# Substitutions in a nanobody against a Streptomyces NUDIX hydrolase

The target was a NUDIX hydrolase from Streptomyces: MDDDARRAWSRTVAYFRCLDEHATHRHHFRHTDEDGNHWYFEAVPDRDELVVIKQPEVTGSGRLLRYSWQHLEDAHGFLTDQPIDPAEDPVETVTAEEFGRVWAG

The starting nanobody, numbered sequentially rather than by an antibody scheme, was: DVQLVESGGGLVQAGGSLRLSCAASGFTFFLLAMYWGRQAPGKGREWVSDIVFDNRLKYYASSVKGRFTISRDNAKNTLYLQMNNLKPEDTALYYCVKATPTDDGYYISVWGQGTQVTVSS

Co-folded model of the target and the binder:
């Protein structure tokens, strides 16, 4: 049981880590939800999808939550497993510099 | 809390096919670190298959490789297991599992009640 869970988790971490380590270009987006939380995304191409590899969230109270292959899930949230579709998703492009400031906190 | 509901099991003759579904619901859903397992009567649990993110990174137990196909539909929060060329030894309760890490480095696994697959010879 714990071995099967560890195996599934290790494979998940390895996937996102590989994308992060081999990315040749990165895309950055922002979305503000209805509760005033600011979601940011660093996404990279994997085949025909933009896969999120870093996801900071600044909550309405100002708390910073950070998700990546180093920290995929906790009691407050998780790194999305949904690719970004800039044409259909309610996101706006931001600069790498803006993303970096939020990520650093 | 996450709830997992398996369906699609039943009685089938050897050589037949079934498609299992695992619908996830709850206030938070994360398809990663999910897998299919099975348990035959009087036997221990056996890992069957897991999938990482999309349809290219799929892993199978040797006993089902070439006959079973795992897939996922992110829009429906559903994990699937297509089972072809079923054999009597595939008879088992099939269940999906979501593994969630804890703060102290262990995992909590959430499972459904399972769906029974019975393969007659």
């Amino acid at each position: 049981m714990d071995d099967d869970a560890r195996r599934a988790w290790s494979r998940t971490v390895a996937y996102f880590r590989c994308l992060d380590e081999h990315a040749t270009h990165r895309h950055h987006f922002r979305h503000t939800d209805e509760d005033g939380n600011h979601w940011y995304f660093e996404a990279v191409p994997d085949r025909d999808e933009l896969v999120v590899i870093k996801q900071p969230e600044v909550t309405g109270s100002g708390r910073l939550l950070r998700y990546s292959w180093q920290h995929l899930e906790d009691a407050h949230g998780f790194l999305t497993d949904q690719p970004i579709d800039p044409a259909e998703d309610p996101v706006e492009t931001v600069t790498a510099e803006e993303f970096g400031r939020v990520w650093a906190g | 809390d996450v709830q997992l509901v398996e369906s699609g099991g039943g009685l089938v003759q050897a050589g037949g096919s079934l498609r299992l579904s695992c619908a996830a619901s709850g206030f938070t859903f994360f398809l990663l670190a999910m897998y299919w397992g099975r348990q035959a009567p009087g036997k221990g649990r056996e890992w069957v298959s897991d999938i990482v993110f999309d349809n290219r990174l799929k892993y199978y137990a040797s006993s089902v490789k070439g006959r079973f196909t795992i897939s996922r539909d992110n829009a429906k929060n559903t994990l699937y297991l297509q089972m072809n060329n079923l054999k009597p030894e595939d008879t088992a309760l099939y269940y999906c599992v979501k593994a969630t890490p804890t703060d102290d480095g262990y995992y909590i696994s959430v499972w459904g009640q399972g769906t029974q697959v019975t393969v007659s010879s």

All structures and changes in binding were computed predictions, not laboratory measurements.

## The binder's CDR loops and their flanks

Relative to the starting design, which served as the first reference, Y35Q/R56G/Y59N was predicted to bind worse. It removed aromatic rings from CDR1 and CDR2, along with a positive charge from CDR2. Neither design could be placed reliably on the target, so contacts could not explain the decline.

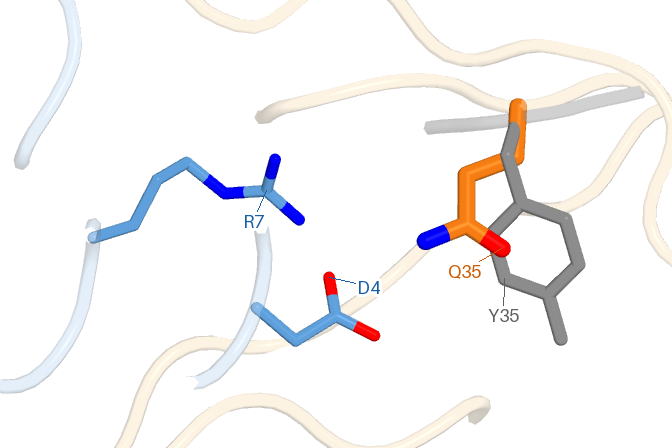
Y35Q near target Asp4 and Arg7, with the old binder laid onto the new pose, the old side chain gray, the new one orange and target residues blue. Each close-up shows one of several predicted models, with close polar atoms joined by dashes; the text follows the consensus of the predictions, so the two can differ.

Per the model, D54N in CDR2 probably did little to alter affinity, and the reference stayed. Asparagine keeps roughly the shape of aspartate without its charge, but with both complexes uncertain, the result said little about this position's surroundings.

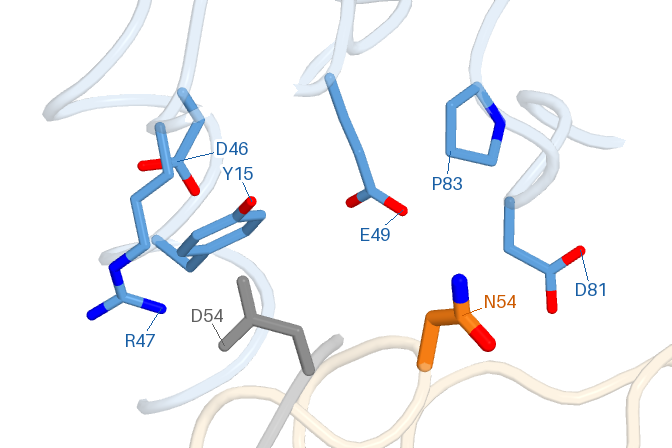
D54N with target Tyr15, Asp46, Arg47, Glu49, Asp81 and Pro83.

With F30H/L32H/A99Y, the modelled complex seemed more loosely bound. Histidines replaced hydrophobic side chains in CDR1, and a large ring replaced a methyl group in CDR3. The binder's placement remained unresolved, and no single substitution could be blamed.

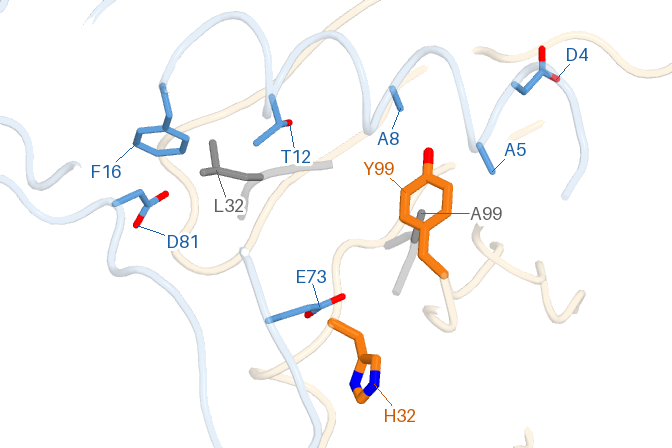
A99Y and L32H with target Asp4, Ala5, Ala8, Thr12, Phe16, Glu73 and Asp81.

Relative to the reference, F53G was predicted to bind better, and it was carried forward. The binder now took up a defined position, with its CDR2 Gly53 just grazing target Asp81. Since glycine offered so little contact, the gain probably came from removing an awkward ring or giving the backbone more freedom.

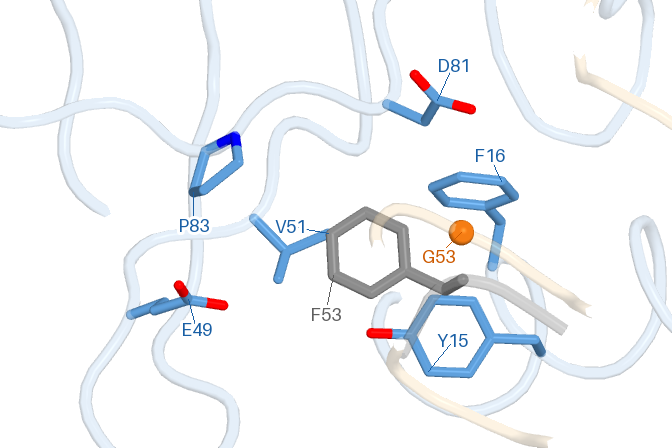
F53G with target Tyr15, Phe16, Glu49, Val51, Asp81 and Pro83.

## The target's N-terminal region and the loop around Phe78

Per the model, S109F probably lowered affinity sharply. In the reference, binder Ser109 in CDR3 had only brushed target Asp2 and Ala5, and with phenylalanine there the complex lost its defined arrangement. A light contact need not mean spare room, and the ring may have crowded the start of the target's helix.

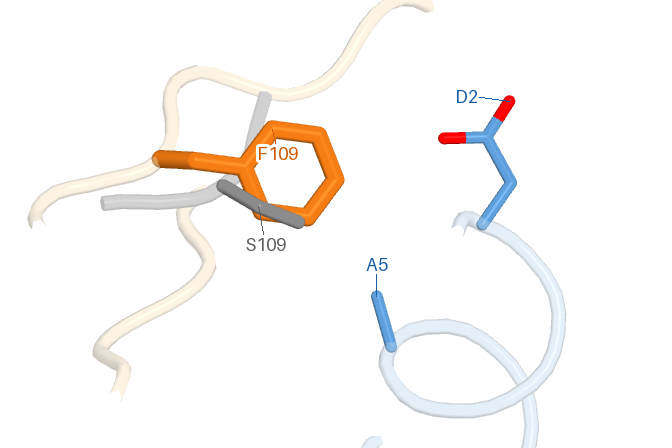
S109F with target Asp2 and Ala5.

With T28W, the computed complex seemed about as tightly bound, and the substitution was not kept. Binder Thr28 in CDR1 had rested against target Phe78, whereas tryptophan found no consistent partner. That threonine contact apparently mattered little.

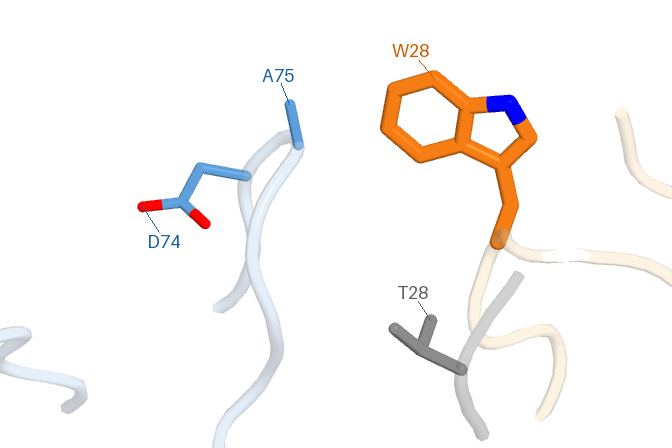
T28W near target Asp74 and Ala75, with the old binder laid onto the new pose.

Relative to the reference, Y35E was predicted to bind far worse. Binder Tyr35 in CDR1 had hydrogen-bonded to target Asp2 and lain against Asp4, but the variant could not be positioned reliably. Glutamate removed the ring and brought a negative charge to an acidic patch, so both lost packing and repulsion were plausible causes.

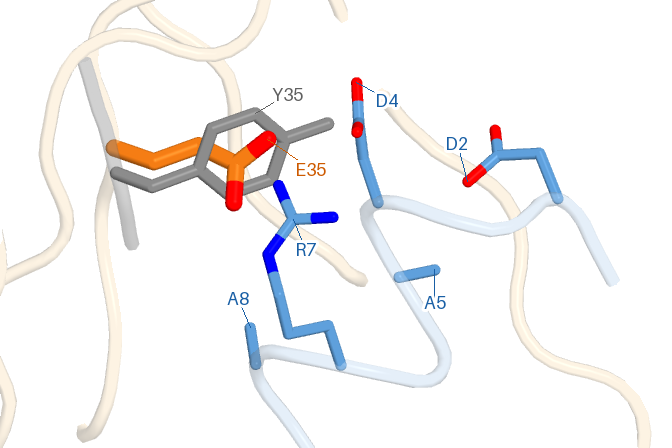
Y35E with target Asp2, Asp4, Ala5, Arg7 and Ala8.

Per the model, F30S probably boosted affinity greatly, and this variant, which also carried F53G, became the reference. Binder Phe30 in CDR1 had made no lasting contact. Serine formed a hydrogen bond to target Glu73 and settled against Phe78. A small hydroxyl-bearing side chain appeared to suit this loop, offering the carboxylate a donor that phenylalanine lacks.

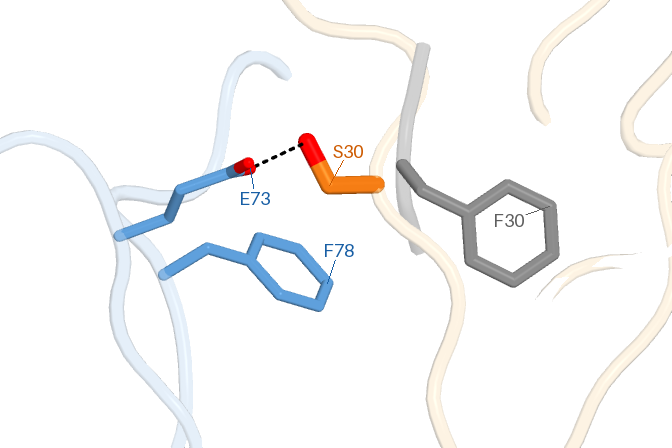
F30S with target Glu73 and Phe78.

## The target's helix face and neighbouring Glu73

With Y59R, the modelled complex seemed much more loosely bound. Binder Tyr59 in CDR2 had leaned on target Arg11, a common pairing of an aromatic ring with a cationic side chain. An arginine there would probably repel Arg11, although the variant's structure was too uncertain to show it.

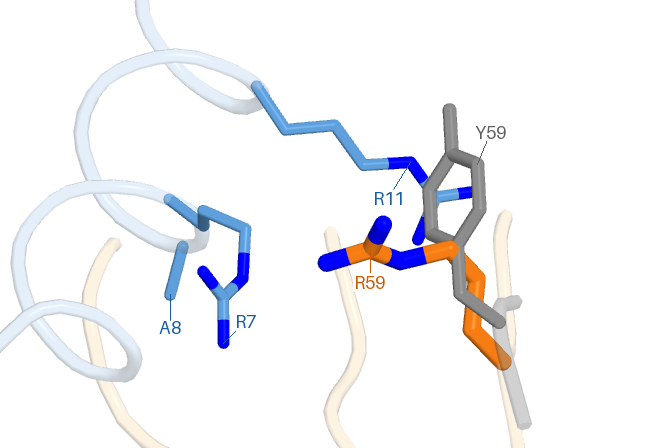
Y59R with target Arg7, Ala8 and Arg11.

Relative to the reference, L32R/D50I/V52T was predicted to bind far worse. Binder Leu32 in CDR1 had packed against target Trp9, Leu72 and Asp81. In CDR2, Asp50 had met target Ala8 and formed a salt bridge with Arg11, while Val52 had lain against target Arg11, Thr12 and Tyr15. No dependable complex emerged for the variant. It made packing residues more polar and removed a matched charge, any of which could have been costly.

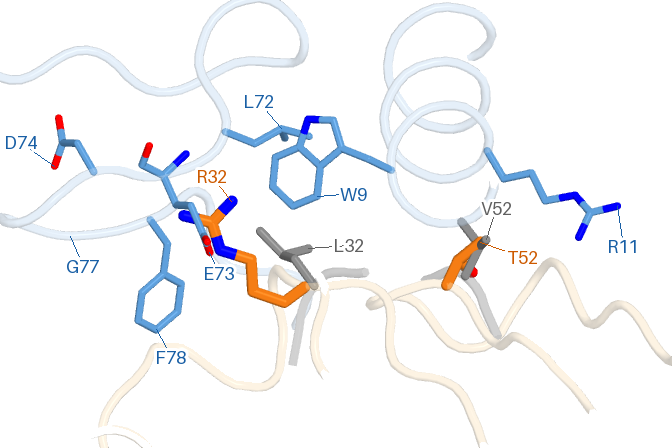
L32R and V52T, overlaid on the earlier design's pose, with target Trp9, Arg11, Leu72, Glu73 and Phe78.

Per the model, S30R/G53I/Y107N probably lowered affinity steeply. In the reference, binder Ser30 had engaged target Glu73 and Phe78, Gly53 had skimmed target Tyr15, and Tyr107 in CDR3 had covered target Ala5, Arg6 and Trp9. The variant's own contacts could not be resolved. Returning bulk to positions 30 and 53 was a reasonable suspect, but its effect could not be separated from the CDR3 change.

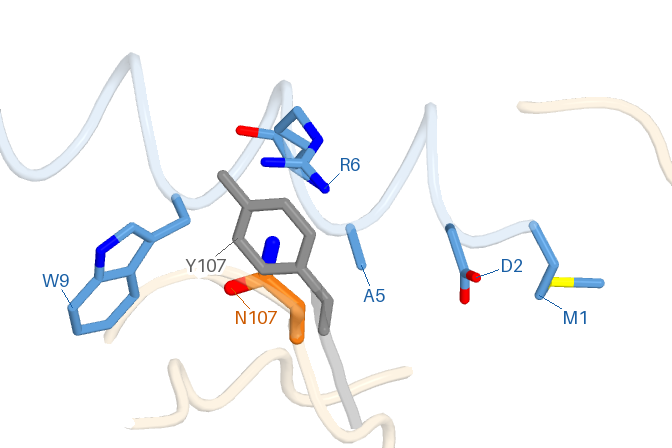
Y107N with target Met1, Asp2, Ala5, Arg6 and Trp9.

With K98R, the computed complex seemed far more loosely bound. Both lysine and arginine at this CDR3 position formed a salt bridge with target Glu73, but binder Asp50 lost its packing against target Ala8. The larger guanidinium group may have shifted the binder, though the contacts did not account for so large a drop.

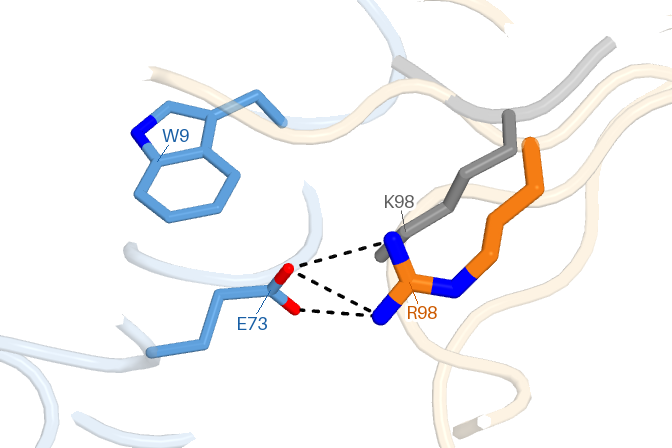
K98R with target Trp9 and Glu73.

Relative to the reference, L32S was expected to bind much worse. Serine kept none of binder Leu32's contacts with target Trp9, Leu72 and Asp81, and binder Asp54 also parted from target Pro83. This variant isolated position 32, suggesting that leucine's hydrophobic bulk filled the space between the target's helix and its adjoining loop.

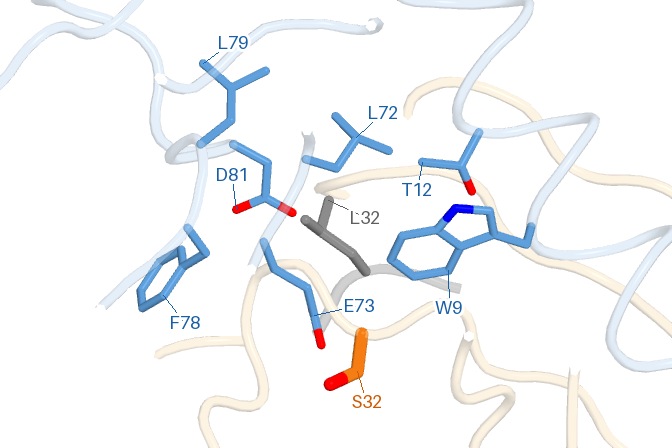
L32S with target Trp9, Thr12, Leu72, Phe78, Leu79 and Asp81.

Per the model, A33G/P101E/Y107T probably boosted affinity, and all three substitutions entered the reference. In CDR1, Ala33 had packed against target Ala8 and Trp9, whereas glycine only brushed them and Thr12. In CDR3, Glu101 kept proline's contact with target Trp9, while Thr107 held on to target Ala5 and Arg6 but gave up Trp9. Elsewhere, binder Leu32 gained packing against target Thr12, as did binder Thr100 against target Trp9. Smaller side chains may have let their neighbours settle onto the helix, but no substitution could be credited alone.

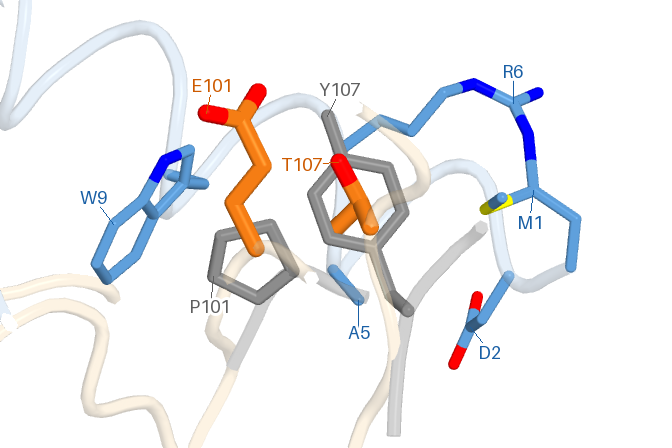
Y107T and P101E with target Met1, Asp2, Ala5, Arg6 and Trp9.

## The target's rim from Asp74 to Pro83

With G53Y, the modelled complex seemed more loosely bound. Binder Gly53 had only grazed target Tyr15 and Asp81. Tyrosine packed against both, reached target Phe16 and Val51, and hydrogen-bonded to the Asp81 backbone. However, binder Asp54 lost its contact with target Pro83, and binder Arg56 left target Tyr15. The ring seemed to gain contacts at its neighbours' expense, consistent with the earlier benefit of removing Phe53.

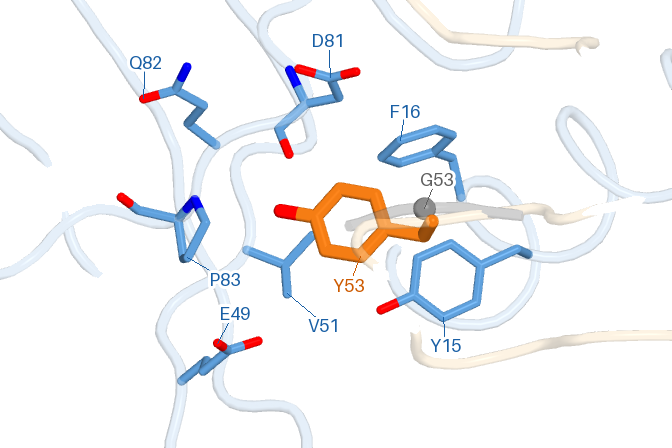
G53Y with target Tyr15, Phe16, Val51, Asp81 and Pro83.

Relative to the reference, F29M/D54Y/Y59R was predicted to bind far worse. Binder Met29 in CDR1 touched target Phe78 as lightly as phenylalanine had, and Tyr54 added target Gln82 to aspartate's contact with Pro83. Binder Arg59 still lay against target Arg11, but now brought like charges together.

Elsewhere, binder Thr28 gained contact with target His76, and binder Asn74 hydrogen-bonded to target Asp81 and Gln82. Meanwhile, binder Trp47, Asp50 and Arg56 lost their packing against target Arg7, Ala8 and Tyr15, respectively. Repulsion from the helix would fit the result for Y59R alone, although the other substitutions may have contributed.

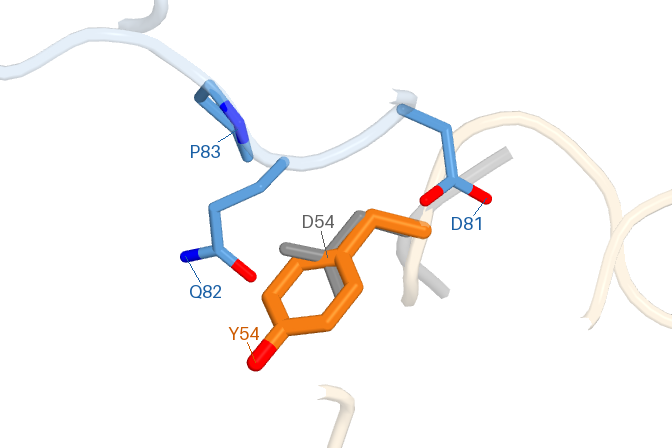
D54Y with target Asp81, Gln82 and Pro83.

Per the model, T28P probably left affinity about the same, and it was not adopted. Binder Thr28 had made only glancing contact with target Asp74, whereas proline nestled against target Ala75, His76, Gly77 and Phe78. Together with T28W, this suggested that position 28 was tolerant, since neither losing nor adding contacts there moved the prediction appreciably.

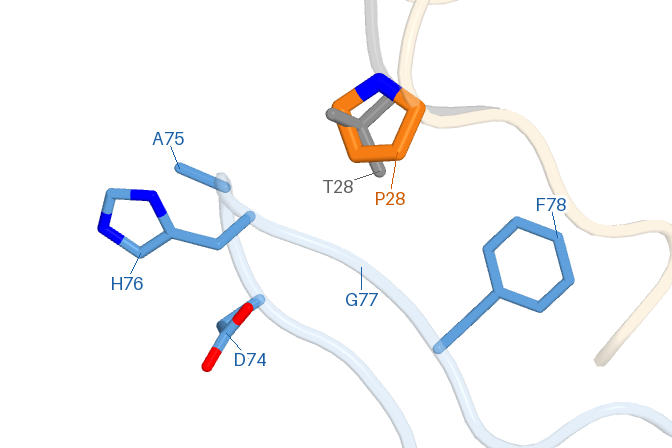
T28P with target Asp74, Ala75, His76, Gly77 and Phe78.

## The interface as a whole

The best design carried F30S/A33G/F53G/P101E/Y107T and was predicted to bind far better than the start, with a confidently modelled interface. Its sequence was: DVQLVESGGGLVQAGGSLRLSCAASGFTFSLLGMYWGRQAPGKGREWVSDIVGDNRLKYYASSVKGRFTISRDNAKNTLYLQMNNLKPEDTALYYCVKATETDDGYTISVWGQGTQVTVSS

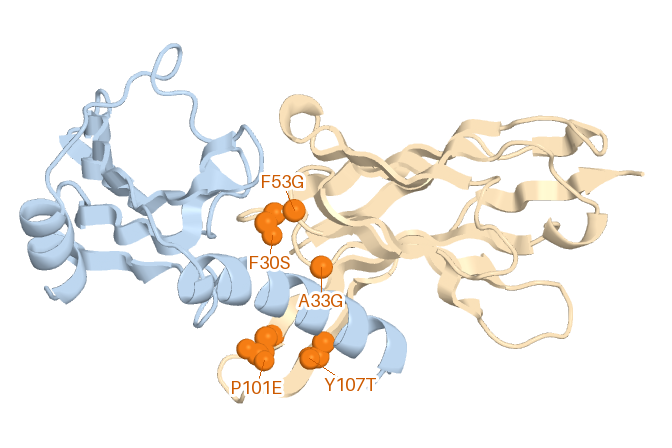
The whole final complex, with the target pale blue, the binder pale orange and the side chains that differ from the start shown as orange spheres.

The predictions favored a binder that covered the target's N-terminal helix with hydrophobic and aromatic side chains. Binder Leu32 lay against target Trp9, Thr12 and Phe16, and Val52 against target Arg11, Thr12 and Tyr15. Binder Tyr35 combined packing at the start of the helix with hydrogen bonds to target Asp2 and the Ala5 backbone, while Tyr59 rested on target Arg11. Single substitutions supported the importance of binder Leu32, Tyr35 and Tyr59, whereas Val52 was changed only alongside others.

Around that core, the predictions favored complementary charges and hydrogen-bond donors. Binder Asp50 paired with target Arg7 and Arg11, binder Arg56 with target Asp46 and Glu49, and framework Arg72 with target Asp81, though none of these pairings was tested alone. Target Glu73 was met by the hydroxyls of binder Ser30 and Thr100 and by Lys98, for which arginine was a poor replacement.

The predictions disfavored a negative charge at binder position 35, a positive charge at 59, a small polar residue at 32, and large rings at 30, 53 or 109. Extra contacts at the rim brought no evident benefit. The favored binder kept its helix packing and charge pairs intact, with small serines at 30 and 109 and a glycine at 53.